Side-chain preferences of a nanobody modelled against a Streptomyces ANTAR domain-containing protein

The surface that this nanobody covers on its target, an ANTAR domain-containing protein from Streptomyces, is largely helical. A central helix presents a mixture of nonpolar and hydrogen-bonding side chains, and helical segments from earlier and later in the chain add charged residues on its flanks.

The target sequence, which may be one domain of the protein, is: MGDAGSPHAELEQLRRAMETRSVIDQAHGVLMAAYRCTPPTAWELLVTVSQHTNVKLHKVASALVMSTQGEPLPEPLSSALRNALRSAALPPPKAAPRRDASPRDGAP

The starting nanobody is: QVQLVESGGGLVQAGGSLRLSCAASGFISSILNTNWFRRAPGKEREFVAAIFSSTGNTFYTDSVQGRFTISRDHAKNTVSLQMNSLRPEDTAVYYCAAIEARDYEATNYWGQGTRVTVSA

Modelled complex:
Amino acid sequence: MGDAGSPHAELEQLRRAMETRSVIDQAHGVLMAAYRCTPPTAWELLVTVSQHTNVKLHKVASALVMSTQGEPLPEPLSSALRNALRSAALPPPKAAPRRDASPRDGAP
Amino acid sequence: QVQLVESGGGLVQAGGSLRLSCAASGFISSILNTNWFRRAPGKEREFVAAIFSSTGNTFYTDSVQGRFTISRDHAKNTVSLQMNSLRPEDTAVYYCAAIEARDYEATNYWGQGTRVTVSA
């Protein structure tokens, strides 16, 4: 009557493994789209953030996916990603802000 | 199984330089990247720098920007951290770490650490 080693327990393990792979693939795609980087670079970004923060890869991936759904990327993941992007010299996903300094007008 | 051995730590005056080395041995063909972490007294371990094996891409934490350089010697399977313009705040035990990543699984390997002391 135990659940250990049962077909039901094995199916749950396989389902969880498939979900883990899926969310990592989703996060990989999110990084490529957001930062217009190659597949190897997106993979490196994902792994680097995991290493920076000592957060498991699938948890970093989940947070990245959720960040497209209105959940801000939490610290320390947000800071780690920003640092990784700067080191890779990747462009920001939005236009750089312009300096809004008006020159002094001369008398007419 | 991978073994990592750090060397190059020591005592240096502020403004000085040190070069740390990390030698990898064992089954190293699956290593995705090699990196340096440090742990200062009373603080949590923090990421310092990383280099990826296949691309050579490098990553640094903000606090070492412009002062530290990570590099790899492909022939010797060593990774070095050149630390310039050292400050007392850089005093820490520096750890070499590597990640073996395969099929969405990752295994971290850690060295024993090398102590760096920067005196005022």

Numbering is sequential along each chain and follows no antibody scheme. The central helix carries target W43, E44, V47, T48, Q51 and H52, with R21, I24 and D25 on one flank and N83 to A88 on the other. All structures and changes in binding described here are predictions, and none has been measured. Each trial edits the parent, meaning the best design so far, and is compared with it.

(1) The first trial is F59S+Y104R. In the parent, F59 of CDR2 rests against target E44, L45, T48, A84, S87 and A88, while Y104 of CDR3 lies on target R21 and I24 and hydrogen-bonds to D25. The pair is disfavored by the calculation, which finds no reliable binding pose. Serine probably leaves the space between two helices unfilled, and arginine may be repelled by target R21, but the effects cannot be separated.

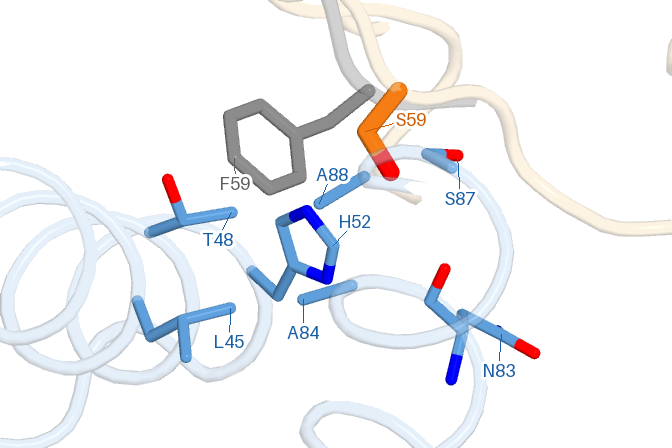
F59S, laid onto the parent's pose near target L45, T48, A84 and A88, with the old side chain in gray, the new one in orange and target residues in blue. The close-ups each come from a single predicted structure, whose polar contacts are dashed; the text follows the consensus of the predictions, so the two can differ.

(2) F52Y+N57H alters two CDR2 residues: F52, which lies against target E44 and V47, and N57, which hydrogen-bonds to E44. The variant is inferior by the score and cannot be placed with confidence. Both replacements are larger, so either might crowd the arrangement around the target glutamate.

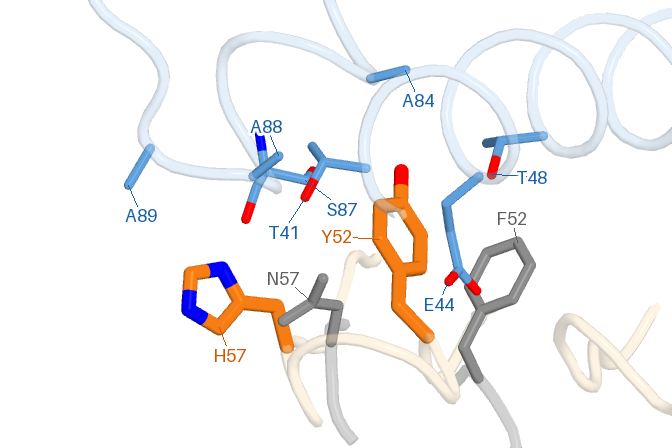
F52Y+N57H, shown with target residues including T41, E44 and T48.

(3) T55Y+N57S replaces the CDR2 residues that both touch and hydrogen-bond to target E44. The calculation disfavors the combination, and its pose is uncertain. A bulky tyrosine and a short serine may be unable to hold their hydroxyls where the carboxylate can accept them, although either edit alone could be responsible.

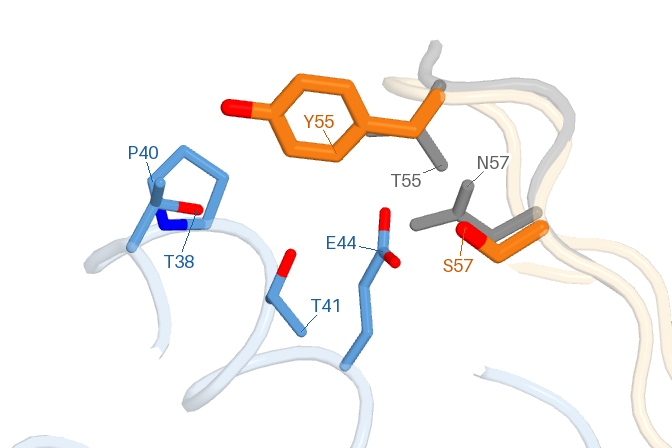
T55Y+N57S, laid onto the parent's pose beside target T38, P40, T41 and E44.

(4) L32W enlarges a CDR1 leucine that sits against target W43 and V47. By the score, the result is inferior to the parent. No dependable complex emerges, which suggests that there is too little room for an indole ring, however well its hydrophobic character might match these neighbors.

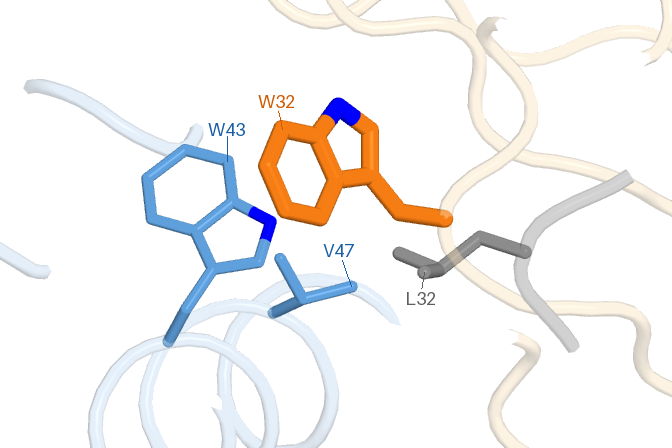
L32W beside target W43 and V47.

(5) T58Q concerns a CDR2 threonine that only grazes target S87 and A88. The calculation rates it about level with the parent, and the edit is not kept. Glutamine makes only marginal contact with S87, so this side chain appears to contribute little to the interface.

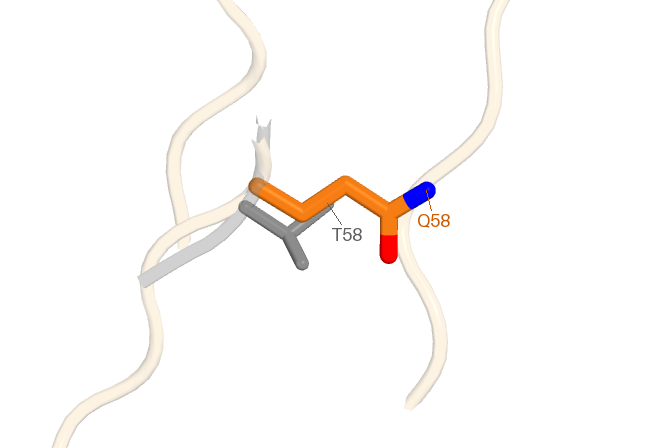
T58Q, with no target residue near enough to be drawn.

(6) T55N exchanges one polar residue for another where CDR2 contacts and hydrogen-bonds to target E44. This edit is disfavored by the calculation, and the nanobody has no well-defined placement. Since asparagine can also donate hydrogen bonds, the reach or branched shape of threonine probably matters beyond polarity alone.

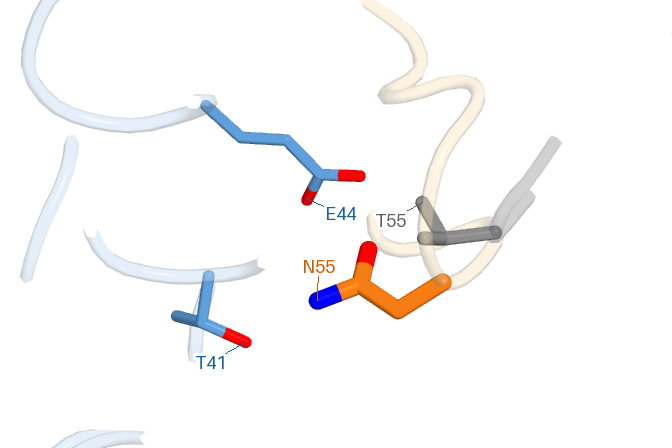
T55N, laid onto the parent's pose near target T41 and E44.

(7) L32H+Y104R changes the CDR1 leucine next to target W43 and V47, together with the CDR3 tyrosine that meets target R21, I24 and D25. The design proves inferior by the score and lacks a trustworthy pose. Y104R is shared with trial 1, which casts suspicion on a positive charge near R21, but neither trial isolates it.

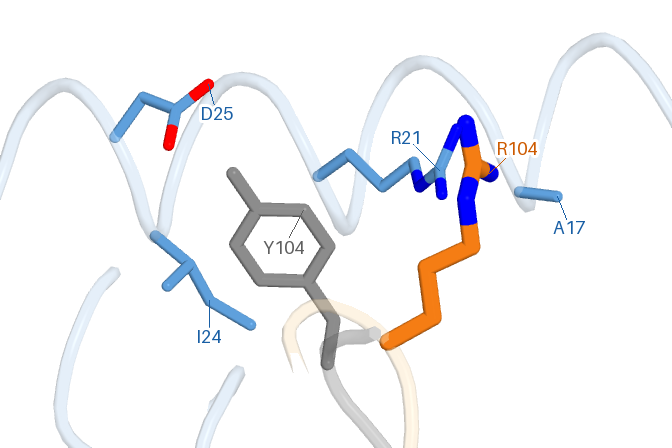
Y104R, laid onto the parent's pose with target A17, R21, I24 and D25.

(8) F52R puts a flexible cation in place of the CDR2 ring that covers target E44 and V47. The calculation disfavors it. A salt bridge to E44 might seem plausible, yet no reliable pose is found, and the flat nonpolar face of phenylalanine is probably worth more here than a complementary charge.

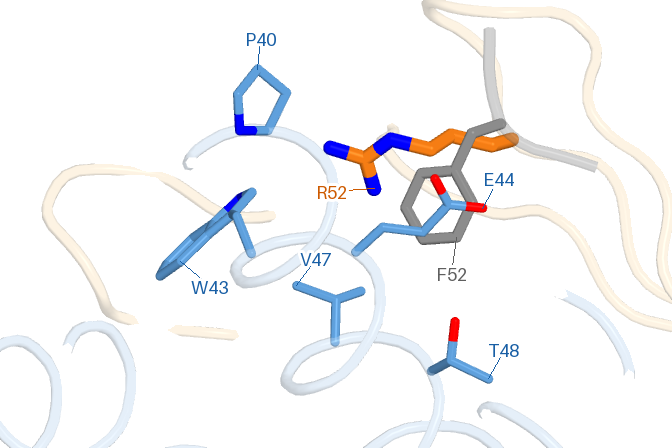
F52R with target P40, W43, E44, V47 and T48.

(9) I99T edits a CDR3 isoleucine that leans on target Q51. It is strongly favored by the calculation, and the variant becomes the parent. T99 hydrogen-bonds to Q51, while binder F59 loses its contact with target L45. Threonine keeps the branched shape of isoleucine and offers the glutamine amide a polar partner, which may explain the gain in this particular background.

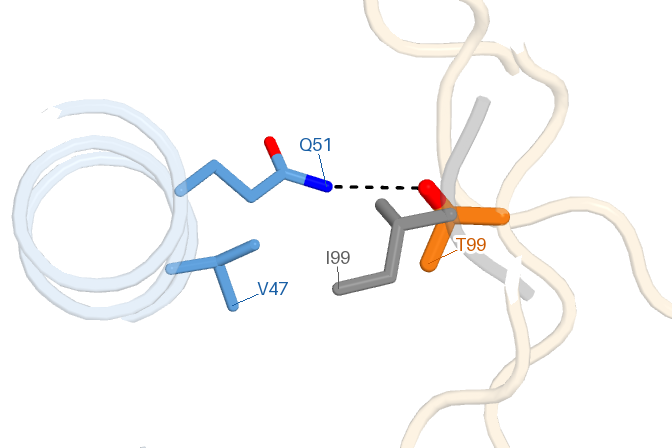
I99T beside target V47 and Q51.

(10) F52R is now applied to the parent carrying T99, in which F52 still rests on target E44 and V47. The variant is far inferior by the score, again without a credible pose. The improvement in CDR3 evidently does not make up for replacing the CDR2 ring with arginine.

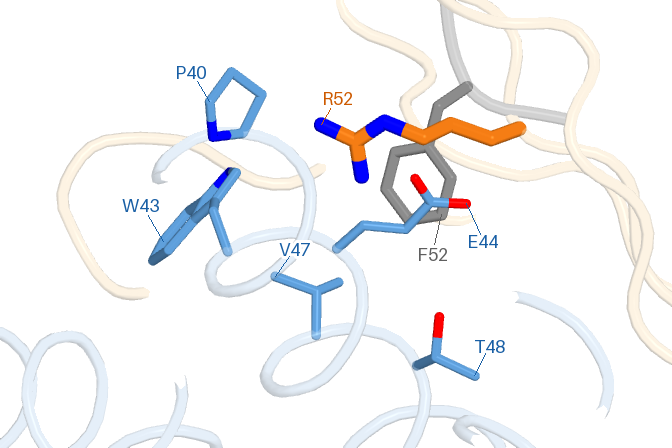
F52R among target P40, W43, E44, V47 and T48.

(11) F59M substitutes methionine for the CDR2 phenylalanine that spans target E44 and T48 on one helix and A84, S87 and A88 on another. The calculation strongly disfavors the edit and cannot settle on a pose. Hydrophobicity alone therefore seems insufficient, perhaps because a slender, flexible chain fills this space less well than a rigid ring.

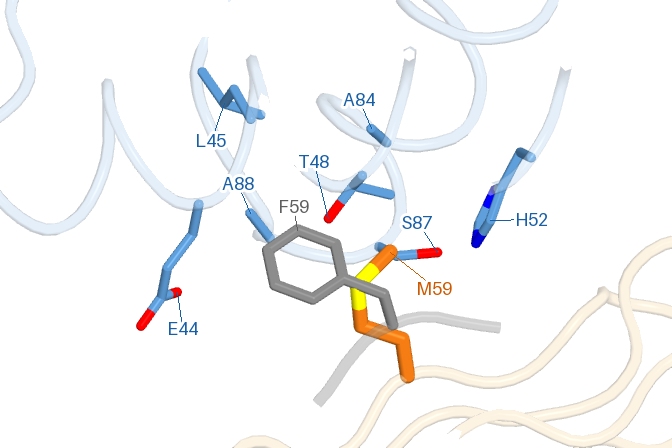
F59M with target residues including E44, T48, A84, S87 and A88.

(12) F59W places a larger aromatic group at the same site between the target's E44 and A84 helices. It is inferior by the score, though less severely than methionine. W59 retains contact with target E44, T48, A84 and A88, gains L45 and loses S87. An aromatic ring appears to preserve the pose, with phenylalanine the closer fit in size.

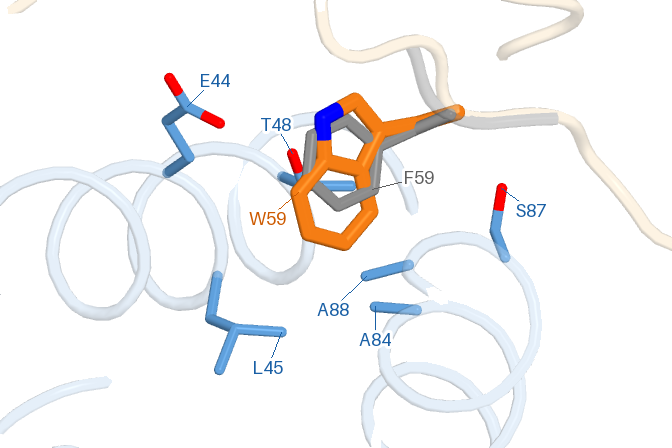
F59W with target E44, L45, T48, A84, S87 and A88.

(13) N33F+N57Y converts two asparagines to aromatic residues. N33 in CDR1 hydrogen-bonds to target Q51, and N57 in CDR2 does the same with target E44. This combination is heavily disfavored by the calculation, leaving no convincing model of the complex. Added bulk and the removal of amide groups are both plausible causes, and neither edit can be singled out.

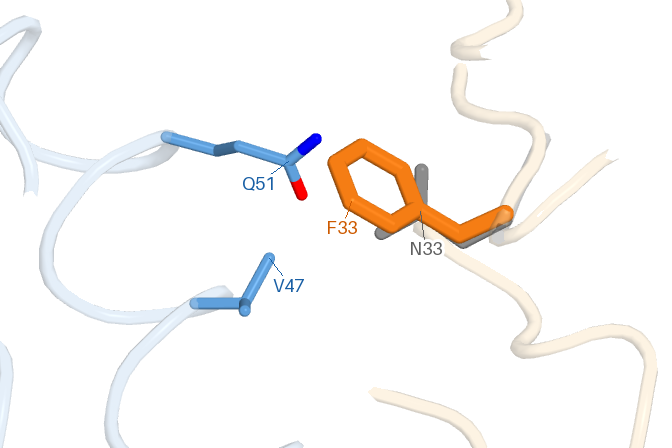
N33F, laid onto the parent's pose near target V47 and Q51.

(14) L32D introduces a carboxylate where the CDR1 leucine touches target W43 and V47. The variant is superior by the score and is carried forward. D32 hydrogen-bonds to W43, presumably through the indole NH, so a compact acceptor may suit this site better than the bulk of L32W. Elsewhere, target Q51 gains a contact with binder F37 and a hydrogen bond to N108 while losing its bond to N33, and binder Y104 loses packing against target D25. These shifts may share in the effect.

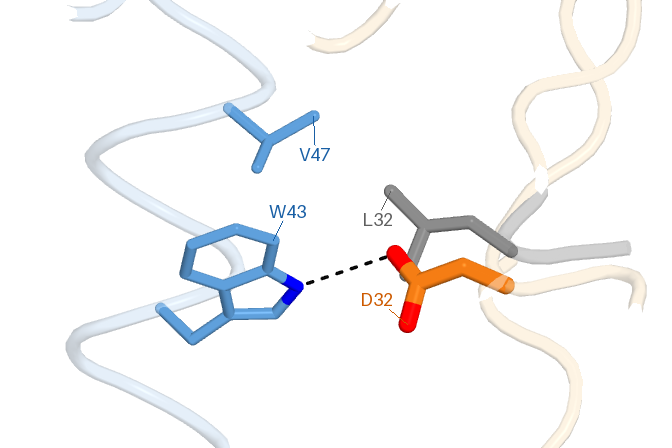
L32D beside target W43 and V47.

(15) N33A+A106L edits N33 of CDR1, which now only brushes target V47, and A106 of CDR3, whose backbone hydrogen-bonds to target Q51. The calculation favors the pair, and both edits pass into the parent. A33 has no persistent target contact, whereas L106 nestles against target V47 and L57. In addition, binder A101 now meets target W43, and binder D103 forms a salt bridge with target R21. Leucine covering a nonpolar patch is a reasonable explanation, but the smaller residue at 33 may also help the loops settle.

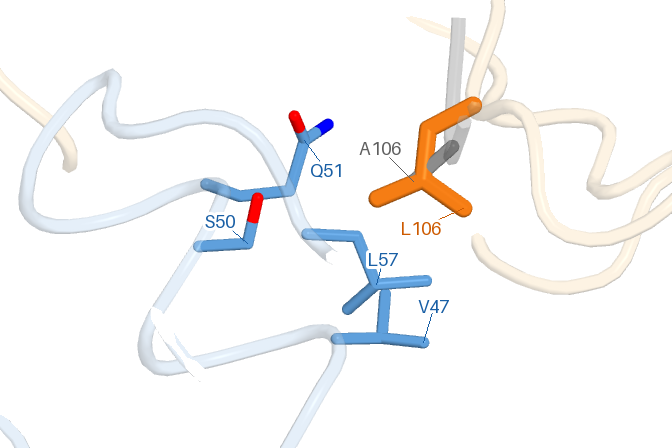
A106L with target V47, S50, Q51 and L57.

(16) A101N+R102Y changes adjacent CDR3 residues, of which A101 touches target W43 and R102 has no lasting contact. By the score the variant is essentially equivalent, so the parent stands. N101 still lies against W43 and Y102 remains unengaged, suggesting some latitude at both positions.

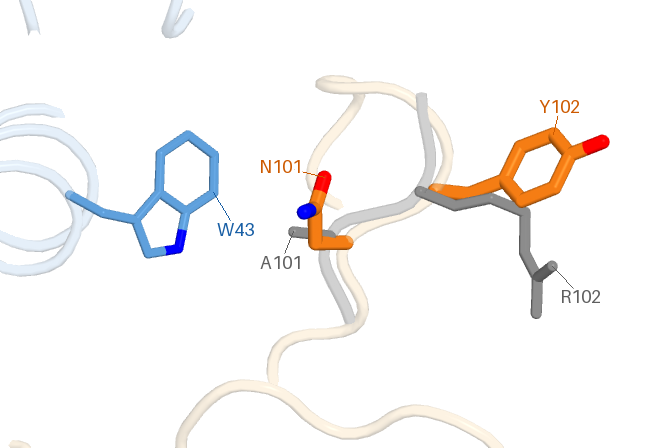
A101N+R102Y near target W43.

(17) A101D+Y104F alters the same alanine beside target W43 and removes the hydroxyl from Y104, which contacts target R21, I24 and W43 and hydrogen-bonds to D25. The pair is neither favored nor disfavored by the calculation, and the parent is retained. D101 and F104 preserve the packing, but the bond to D25 is gone. Unless the edits offset one another, the ring at 104 appears to matter more than its hydroxyl.

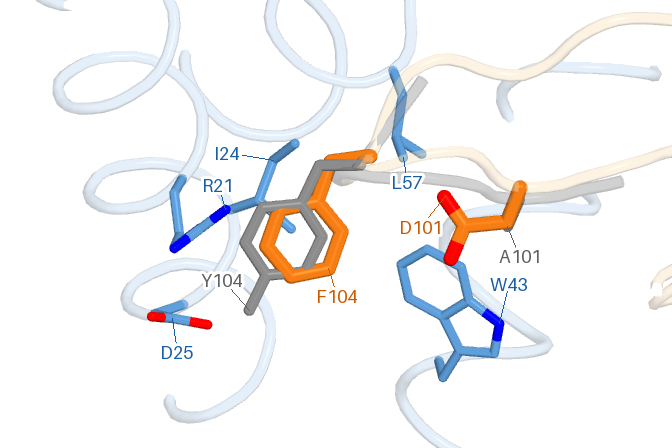
A101D+Y104F with target R21, I24, D25, W43 and L57.

(18) T99I returns isoleucine to the CDR3 position where threonine hydrogen-bonds to target Q51. The score is about unchanged, and T99 stays. I99 rests against Q51, which acquires a hydrogen bond from binder N35. The contrast with trial 9 suggests that, after the intervening edits, other residues can satisfy the glutamine and the threonine hydroxyl matters less.

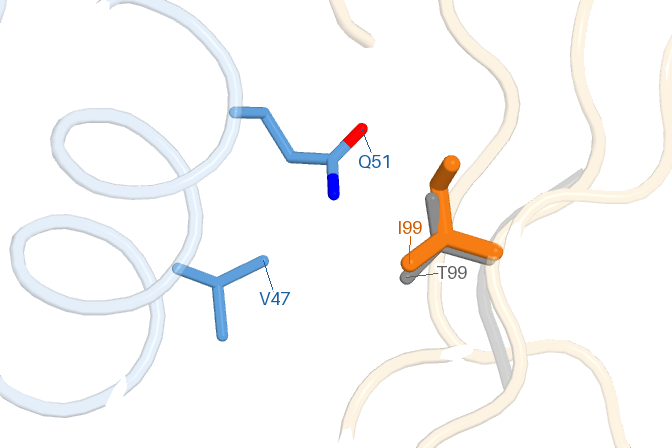
T99I beside target V47 and Q51.

The best design overall is that of trial 15, which carries L32D+N33A+I99T+A106L. It is far superior to the start by the score, and its interface is predicted with confidence.

Its sequence is: QVQLVESGGGLVQAGGSLRLSCAASGFISSIDATNWFRRAPGKEREFVAAIFSSTGNTFYTDSVQGRFTISRDHAKNTVSLQMNSLRPEDTAVYYCAATEARDYELTNYWGQGTRVTVSA

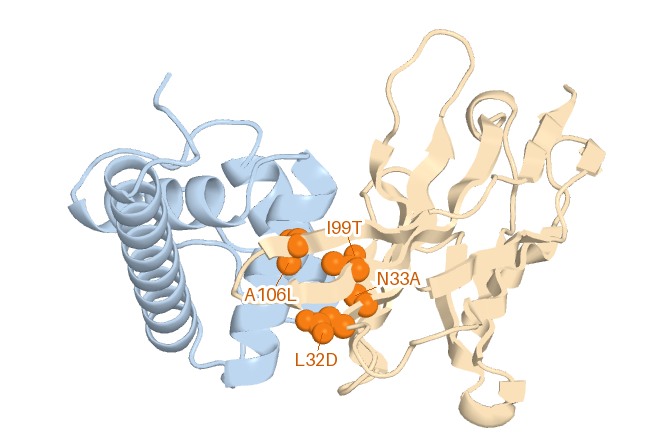
The whole final complex, with the target in pale blue, the binder in pale orange and the side chains that differ from the start as orange spheres.

Against this target, the predictions favor a closely fitted CDR2. Phenylalanine is preferred at binder position 52, over target E44 and V47, and at 59, between the helices bearing target T48 and A84. Beside these rings, the small polar residues T55 and N57 hydrogen-bond to target E44. Single edits support the preferences at 52, 55 and 59, whereas 57 is varied only in combination. The framework extends the modelled interface, with F47 against target H52, the backbone of Y60 bonded to target S87 and D62 paired with target R86, although none of these is tested.

Around target W43, V47 and Q51, the predictions favor a compact acceptor such as aspartate at binder position 32, although its bond to W43 is not among the final design's contacts, and alanine at 33 together with leucine at 106. They also favor polar partners for Q51, supplied in the final design by T99 and N108, though isoleucine serves about as well at 99 when N35 provides a bond. On the flank bearing target R21, the models place an aromatic ring at binder position 104 and an acidic residue at 103. Positions 58, 101 and 102 tolerate the edits tried. The changes to avoid, for predicted binding, are arginine at 52, asparagine at 55, a flexible or oversized replacement at 59 and tryptophan at 32. Paired edits raise a less certain caution against arginine at 104 and aromatic bulk at 33, 55 or 57.